Q: The target is a DUF4926 domain-containing protein from an unclassified Caulobacter: MLDELDVVALLVDRPDLGLSKGQTGTIVCVYGKREAFEVEFVDDDGFTYGLETFRPEELLKLHFTKAA

The starting antibody Fv, numbered sequentially along each chain, is: VH: QVQLPESGPRLVKPSETLSLTCSVSGESISSGGYQWTWIRQHPGKGLEWIGNIDYSGSTNYSPSLKTRLTISIDTSKNQFYLRLNSATAADTAVYYCARAFATEFRGRSIPHGMGVWGQGTTVTVSS VL: DIVMTQSPLSLPVTPGEPASISCRSSQSPLQNRRALLVDWYLQKPGQSPQLLIYLIFIQASGVPDRFSGSGSGTYFTLKISRVEAEDVGVYYCMQLSDLPSTFGQGTKVEIK

In silico complex, binder last:
């Protein structure tokens, strides 16, 4: 279940935005009882290079496993 | 099932105040998560957003109308109101009320989806 | 203020054919530090506007599947996969992301 502040990867290409499948961003807003998600994409220098709204099926929630 | 009839005088004289009421039925206006919105449409023209109010009384106004505009709410009567002072012929329009969903974002309420509209009421500003 | 510019302003259609209406904003999300949210409304002759699409791509309740919305950045599109006679009227896009909320100028769809 996707929530605000989750780190997500795109499951689709968005060439209209210069975004590709697998690019990662952060959910910054959840709309309409999880009907739409605003995602911010930040470069290595900390600048926002993308800020767009996506369907839930276009996003994959990322999880990180720490080594024991 | 939710209805938003508009009411008020259909003829307003220049320099007088245009006053309209939107009566909400089928749900409580005290429910959070909505913005209660006024829209108008001049004869033969498109739609123009006027402003909105939430159940707590917080308002947003169109900058072009802000100096003459008051939107208010009475939750006990399940109504919200439009008051536009110093009316001119340019205020002649059909006035609609509408309900928008609202999402909280960075401390602000962001409207989306005006799914319920009133039937509209025509107001003519004329001598 | 964000200006929403619709194209075309007049759209004669033949029933059974697809139709497309675009809406372009004067400002990008990066300039406003927020993504644009766009609704689409239809005003049939003599009626109040009705919501077709909200949050760019969500169909409102009761809206036929032939209506779809898409877009991002500054460019948004409403598509009708197969136009029907009941689809005539004036279509408006509306941005609600920034104050004041603003409508496009409208696109009149009519049977040719």
């Amino acid at each position: 279940m996707l929530d605000e502040l989750d780190v997500v990867a795109l499951l689709v290409d968005r060439p209209d935005l210069g975004l590709s499948k697998g690019q990662t961003g952060t959910i910054v807003c959840v709309y309409g009882k999880r009907e739409a998600f605003e995602v911010e994409f930040v470069d290595d220098d900390g600048f926002t290079y993308g800020l767009e709204t996506f369907r839930p099926e276009e996003l994959l929630k990322l999880h990180f496993t720490k080594a024991a | 099932q939710v209805q938003l009839p508009e009411s008020g005088p259909r003829l307003v004289k220049p320099s007088e105040t245009l006053s309209l009421t939107c009566s909400v039925s089928g749900e409580s206006i005290s429910s959070g998560g909505y913005q209660w919105t006024w829209i108008r449409q001049h004869p033969g023209k498109g739609l123009e957003w006027i402003g909105n109010i939430d159940y707590s009384g917080s308002t947003n106004y169109s900058p072009s109308l802000k100096t003459r505009l008051t939107i208010s709410i009475d939750t006990s009567k399940n109504q919200f109101y439009l008051r536009l002072n110093s009316a001119t012929a340019a205020d002649t329009a059909v006035y609609y009320c509408a309900r928008a969903f609202a999402t909280e974002f960075r401390g602000r309420s962001i409207p989306h989806g005006m799914g319920v509209w009133g039937q509209g009421t025509t107001v003519t500003v004329s001598s | 203020d964000i200006v929403m510019t619709q194209s075309p302003l007049s759209l004669p259609v033949t029933p059974g054919e697809p139709a497309s209406i675009s809406c372009r904003s004067s400002q990008s999300p990066l300039q406003n530090r927020r993504a644009l949210l766009v609704d689409w409304y239809l005003q049939k002759p003599g009626q109040s506007p009705q919501l077709l699409i909200y949050l760019i791509f969500i169909q409102a309740s009761g809206v036929p599947d032939r209506f779809s919305g898409s877009g991002s950045g500054t460019y948004f599109t409403l598509k009708i996969s197969r136009v029907e006679a009941e689809d005539v009227g004036v279509y408006y896009c509306m941005q609600l992301s920034d104050l004041p909320s603003t409508f496009g100028q409208g696109t009149k769809v009519e049977i040719k």

A: All structures and binding effects here are computed, not measured.

Q: How does heavy F105→N / light I56→S / light F57→T compare with the starting sequence?

A: It probably underperforms by a wide margin. Originally, heavy F105 rests on target V28 and C29, light I56 on target T53, and light F57 on target A36, T53, F54 and R55. The mutant cannot be placed reliably. Small polar side chains may give up too much hydrophobic contact, though no single mutation can be blamed.

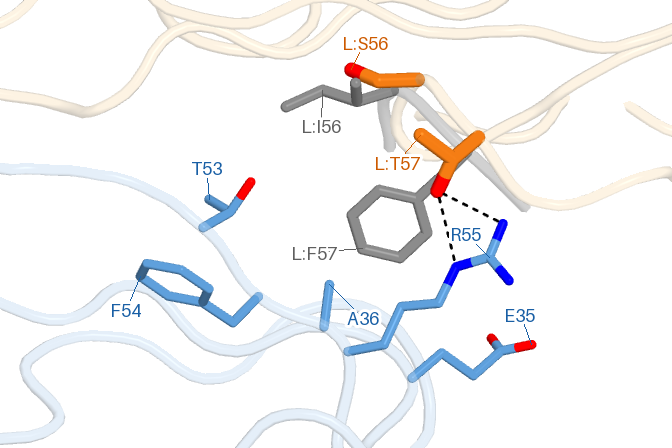
Light F57→T / I56→S near target E35, A36 and T53 to R55, with old side chains gray, new ones orange and target residues blue. Dashes in these pictures mark polar contacts in a single prediction; some don't hold up in repeat predictions, and the text doesn't count them.

Q: Is heavy N60→D / heavy H112→Y / light N32→L predicted to be the better binder?

A: Yes, predicted better, and it becomes the parent sequence. Heavy H112 only grazes target Y31 and G32, whereas tyrosine packs against the first and hydrogen-bonds to the backbone of the second. The longer aromatic side chain plausibly helps, although light I56 loses its contact. The other two positions have no stable contact before or after, but may still contribute.

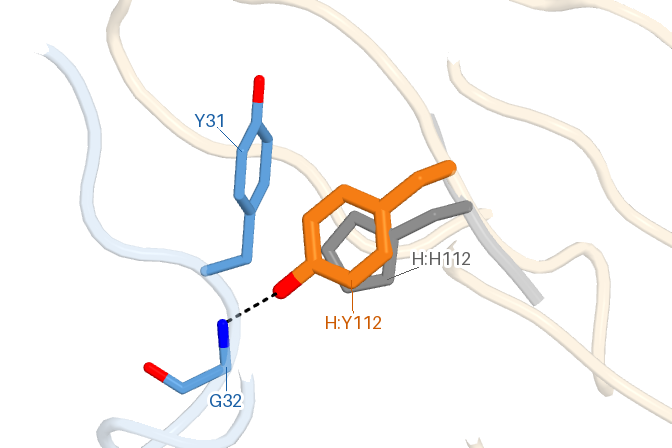
Heavy H112→Y beside target Y31 and G32.

Q: I'm thinking about heavy F105→Y. Worth it?

A: Probably, yes. A gain in binding is predicted, and the mutation is kept. The ring shifts from target V28 and C29 to C29 and E38, and hydrogen-bonds to that glutamate, a natural partner for the added hydroxyl. Heavy R106 also gains a salt bridge with target E40.

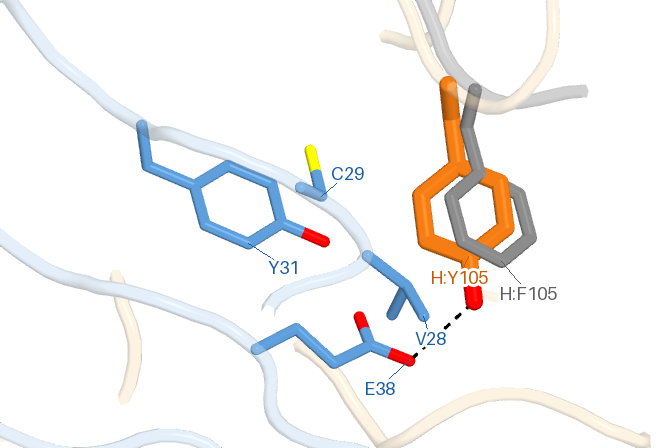
Heavy F105→Y among target V28, C29, Y31 and E38.

Q: Does heavy Q35→E / light I58→V / light S101→G sacrifice binding strength?

A: No, predicted strength improves, so all three carry forward. Light V58 lies against target E35 as isoleucine does, and the other two positions make no lasting contact. Elsewhere, heavy I110 meets target Y31, light I56 regains target T53, and the light G69 backbone bonds to target R55. Heavy Y105 loses target E38 and heavy T103 loses a hydrogen bond, so the gain may reflect an overall adjustment of fit.

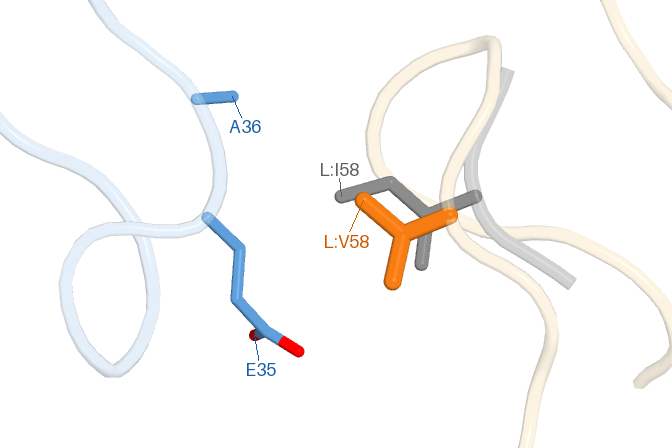
Light I58→V beside target E35 and A36.

Q: Evaluate heavy I110→L / light L37→Y / light F57→L against the parent sequence.

A: It probably underperforms badly. In the parent sequence, heavy I110 and light L37 both touch target Y31, while light F57 spans four target residues. No dependable binding mode emerges for the mutant. Tyrosine might crowd target Y31, or leucine might cover less surface than the phenyl ring.

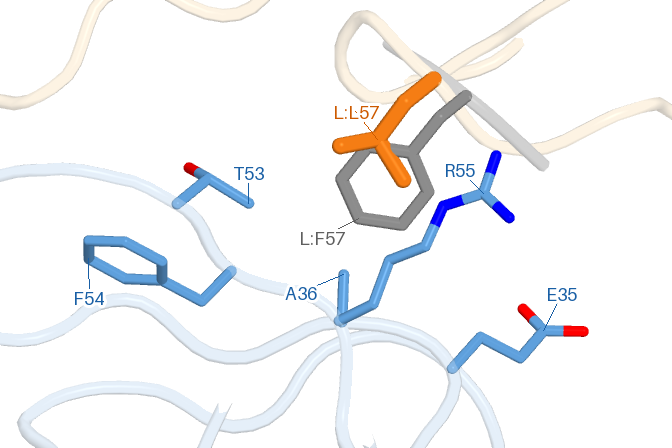
Light F57→L near target E35, A36 and T53 to R55.

Q: Is heavy T103→L / heavy Y105→K / light F57→L expected to bind better?

A: No, predicted far worse. The mutations replace side chains that touch target Y31, the V28 and C29 patch, and the patch around F54, respectively, and the new arrangement is uncertain. Removing light F57 is again a suspect, but its effect is not isolated.

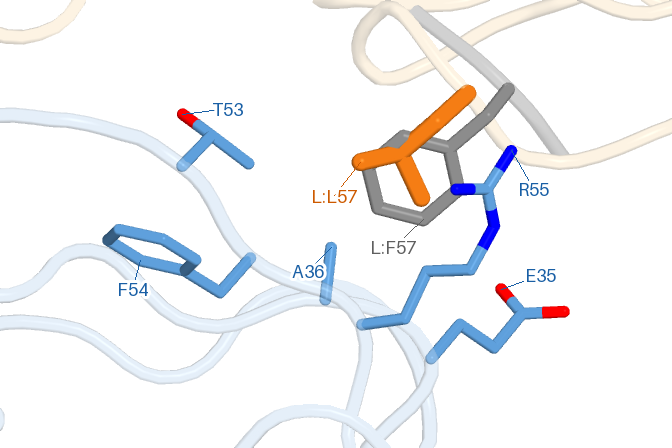
Light F57→L with target E35, A36 and T53 to R55.

Q: Would heavy Y112→F / light L37→R be worth making?

A: Probably not; binding is predicted to fall sharply. Heavy F112 still packs against target Y31 but has no hydroxyl for the target G32 backbone. Light R37 keeps leucine's contact with target Y31 and adds a hydrogen bond to it. The missing hydroxyl, the cost of partly burying a charge, or both may outweigh that bond.

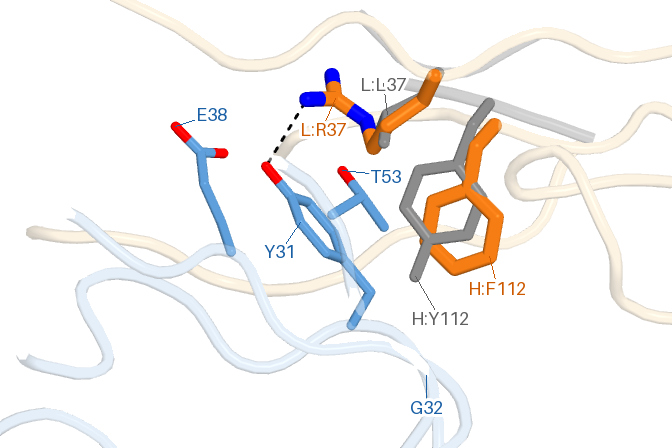
Heavy Y112→F / light L37→R near target Y31, G32, E38 and T53.

Q: Does heavy I110→V / light I56→H cost any binding strength?

A: No, modelled strength is about the same, and the parent sequence stays. The shorter heavy V110 lets go of target Y31, and light H56 only brushes target E52 and T53 instead of packing against T53. Either the isoleucine contacts matter little, or gains such as a restored salt bridge from heavy R106 to target E40 compensate.

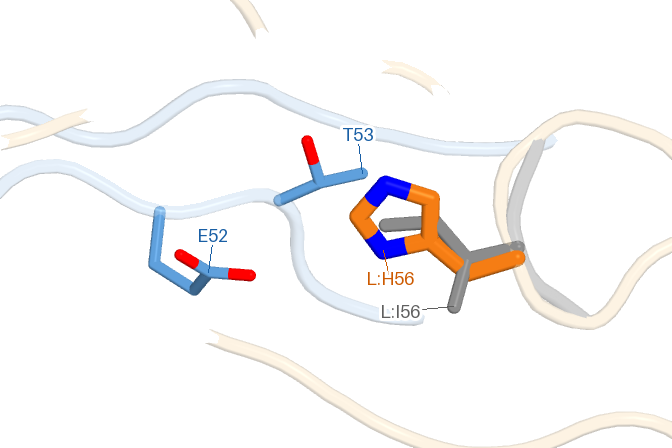
Light I56→H beside target E52 and T53.

Q: How does heavy Y112→E / light I56→T compare with the parent sequence?

A: It probably falls far short. Heavy E112 loses the packing against target Y31 and the bond to target G32, and light T56 loses target T53. Since the previous mutant tolerates weaker contact at light 56, glutamate is the likelier cause: it removes a ring and brings negative charge toward an acidic target.

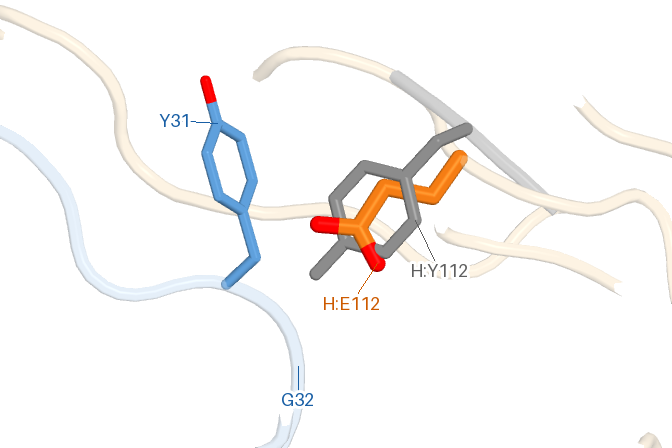
Heavy Y112→E beside target Y31 and G32.

Q: Is the reversion heavy D60→N predicted to be the better binder?

A: No, predicted worse, so aspartate stays. Neither residue holds a contact with the target, yet heavy I110, light I56 and light G69 lose theirs in the mutant. This single change suggests that heavy D60 helps indirectly, though the contacts do not show how.

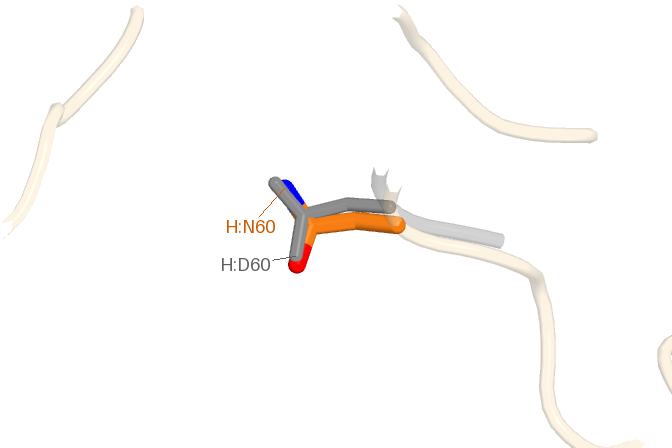
Heavy D60→N, with no target residue close enough to draw.

Q: I'm considering light Y54→L / F57→M. Is it worthwhile?

A: Probably not; a large drop in binding is predicted. Light Y54 packs against target E35 and hydrogen-bonds to it, while leucine does neither. Light M57 retains target T53, F54 and R55 and adds a backbone bond to R55, but loses target A36. The lost polar partner and the lost rings could each matter.

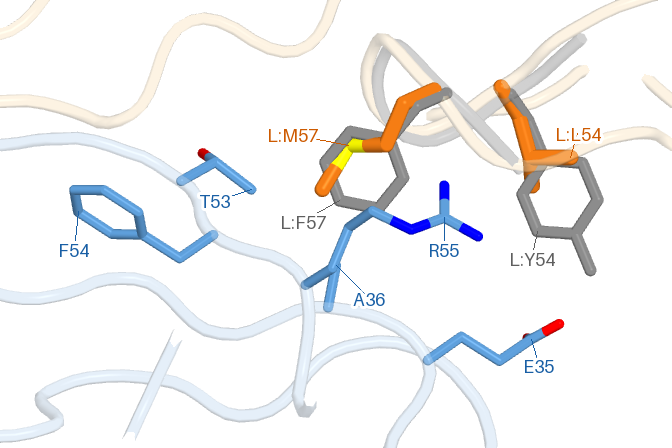
Light Y54→L / F57→M near target E35, A36 and T53 to R55.

Q: Does heavy Y105→R / light Y54→R / light I56→R sacrifice strength?

A: No, predicted strength is roughly preserved, though the mutations are not kept. Uncharged contacts give way to salt bridges: heavy R105 with target E38, light R54 with target E35, and light R56 with target E52. However, light R56 also sits near the like charge of target R14, and light F57 loses target T53. Repulsion, lost packing and the cost of stripping water from charges may cancel the gains.

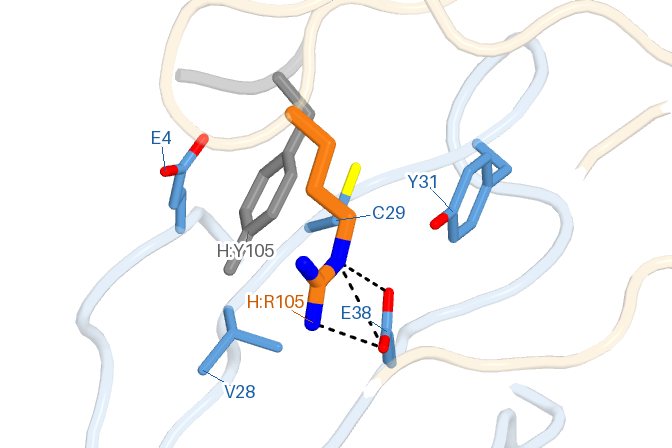
Heavy Y105→R among target E4, V28, C29, Y31 and E38.

Q: Evaluate light P29→S / D98→H against the parent sequence.

A: It probably outperforms it, and becomes the new parent sequence. Light S29 touches target L51 as proline does, while light L30 now reaches that leucine too and light S72 meets target E52. Light 98 has no stable contact either way. Serine may relax the loop, and removing an aspartate may ease repulsion from the acidic target, but the two effects cannot be separated.

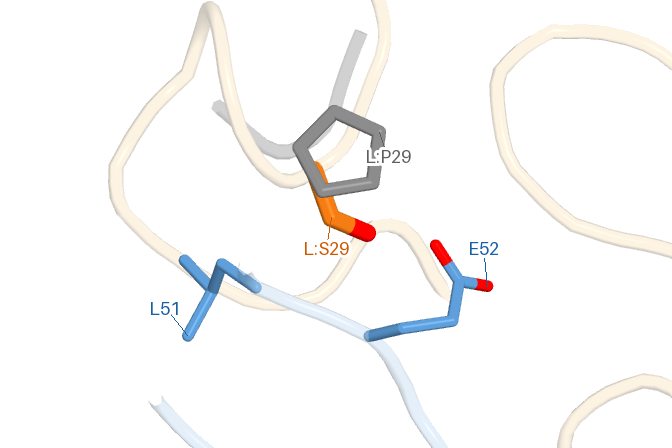
Light P29→S beside target L51 and E52.

Q: Is heavy Y112→R predicted to bind better?

A: No, predicted far worse, with no reliable placement on the target. Here a single mutation is responsible. Arginine presumably cannot reproduce tyrosine's combination of a ring against target Y31 and a hydroxyl at the target G32 backbone.

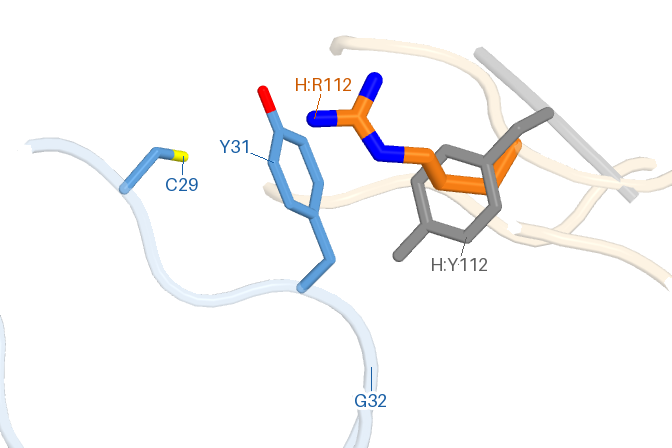
Heavy Y112→R, overlaid on the parent sequence's pose, near target C29, Y31 and G32.

Q: What about heavy T103→W / light A35→N / light I56→H? Worth it?

A: Probably not; binding is predicted to fall steeply. Heavy W103 extends threonine's contact with target Y31 to target V28, C29 and E38. Light N35 gives up alanine's packing and its backbone bond to target E38, engaging target L51 to T53 instead, and light H56 loses target T53. The larger residues at heavy 103 and light 35 may push the binder into a poorer fit despite their new contacts.

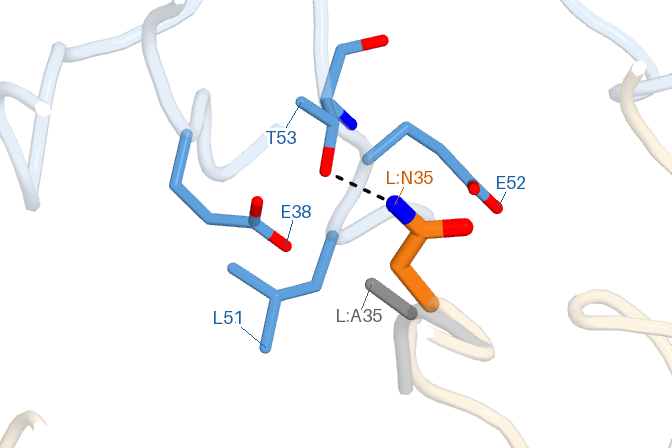
Light A35→N, with the old binder overlaid on the new pose, near target E38 and L51 to T53.

Q: Which design comes out best overall?

A: The one carrying heavy Q35→E / N60→D / F105→Y / H112→Y and light P29→S / N32→L / I58→V / D98→H / S101→G. It is predicted to bind far better than the start, and its interface is modelled with confidence.

Its sequence is: VH: QVQLPESGPRLVKPSETLSLTCSVSGESISSGGYEWTWIRQHPGKGLEWIGNIDYSGSTDYSPSLKTRLTISIDTSKNQFYLRLNSATAADTAVYYCARAFATEYRGRSIPYGMGVWGQGTTVTVSS VL: DIVMTQSPLSLPVTPGEPASISCRSSQSSLQLRRALLVDWYLQKPGQSPQLLIYLIFVQASGVPDRFSGSGSGTYFTLKISRVEAEDVGVYYCMQLSHLPGTFGQGTKVEIK

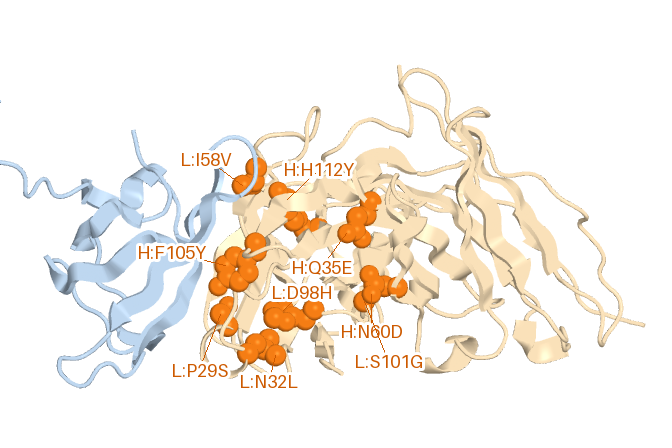
The whole final complex, with the target pale blue, the binder pale orange and side chains that differ from the start as orange spheres.

Q: What does this target want from a binder?

A: The predictions favor close, uncharged packing around target Y31. The clearest preference is tyrosine at heavy 112, which also bonds to the target G32 backbone. Heavy T103 and light A35, L37 and L55 complete that cluster, and tyrosine beats phenylalanine at heavy 105, beside target C29.

They also favor keeping light F57 on the patch around target F54 and a hydrogen-bond donor at light 54 for target E35, although that evidence comes from combined mutations. Light S29 and L30 cover target T48 to L51, light framework residues G69, S72 and G73 add hydrogen bonds, and aspartate is preferred at heavy 60 without direct contact.

Heavy 110 and light 56 appear more tolerant. The predictions argue against removing the rings at heavy 112 and light 57, or putting extra bulk or charge at heavy 103 and light 35 and 37. Pairing the target's glutamates with several arginines at once brings no expected net gain.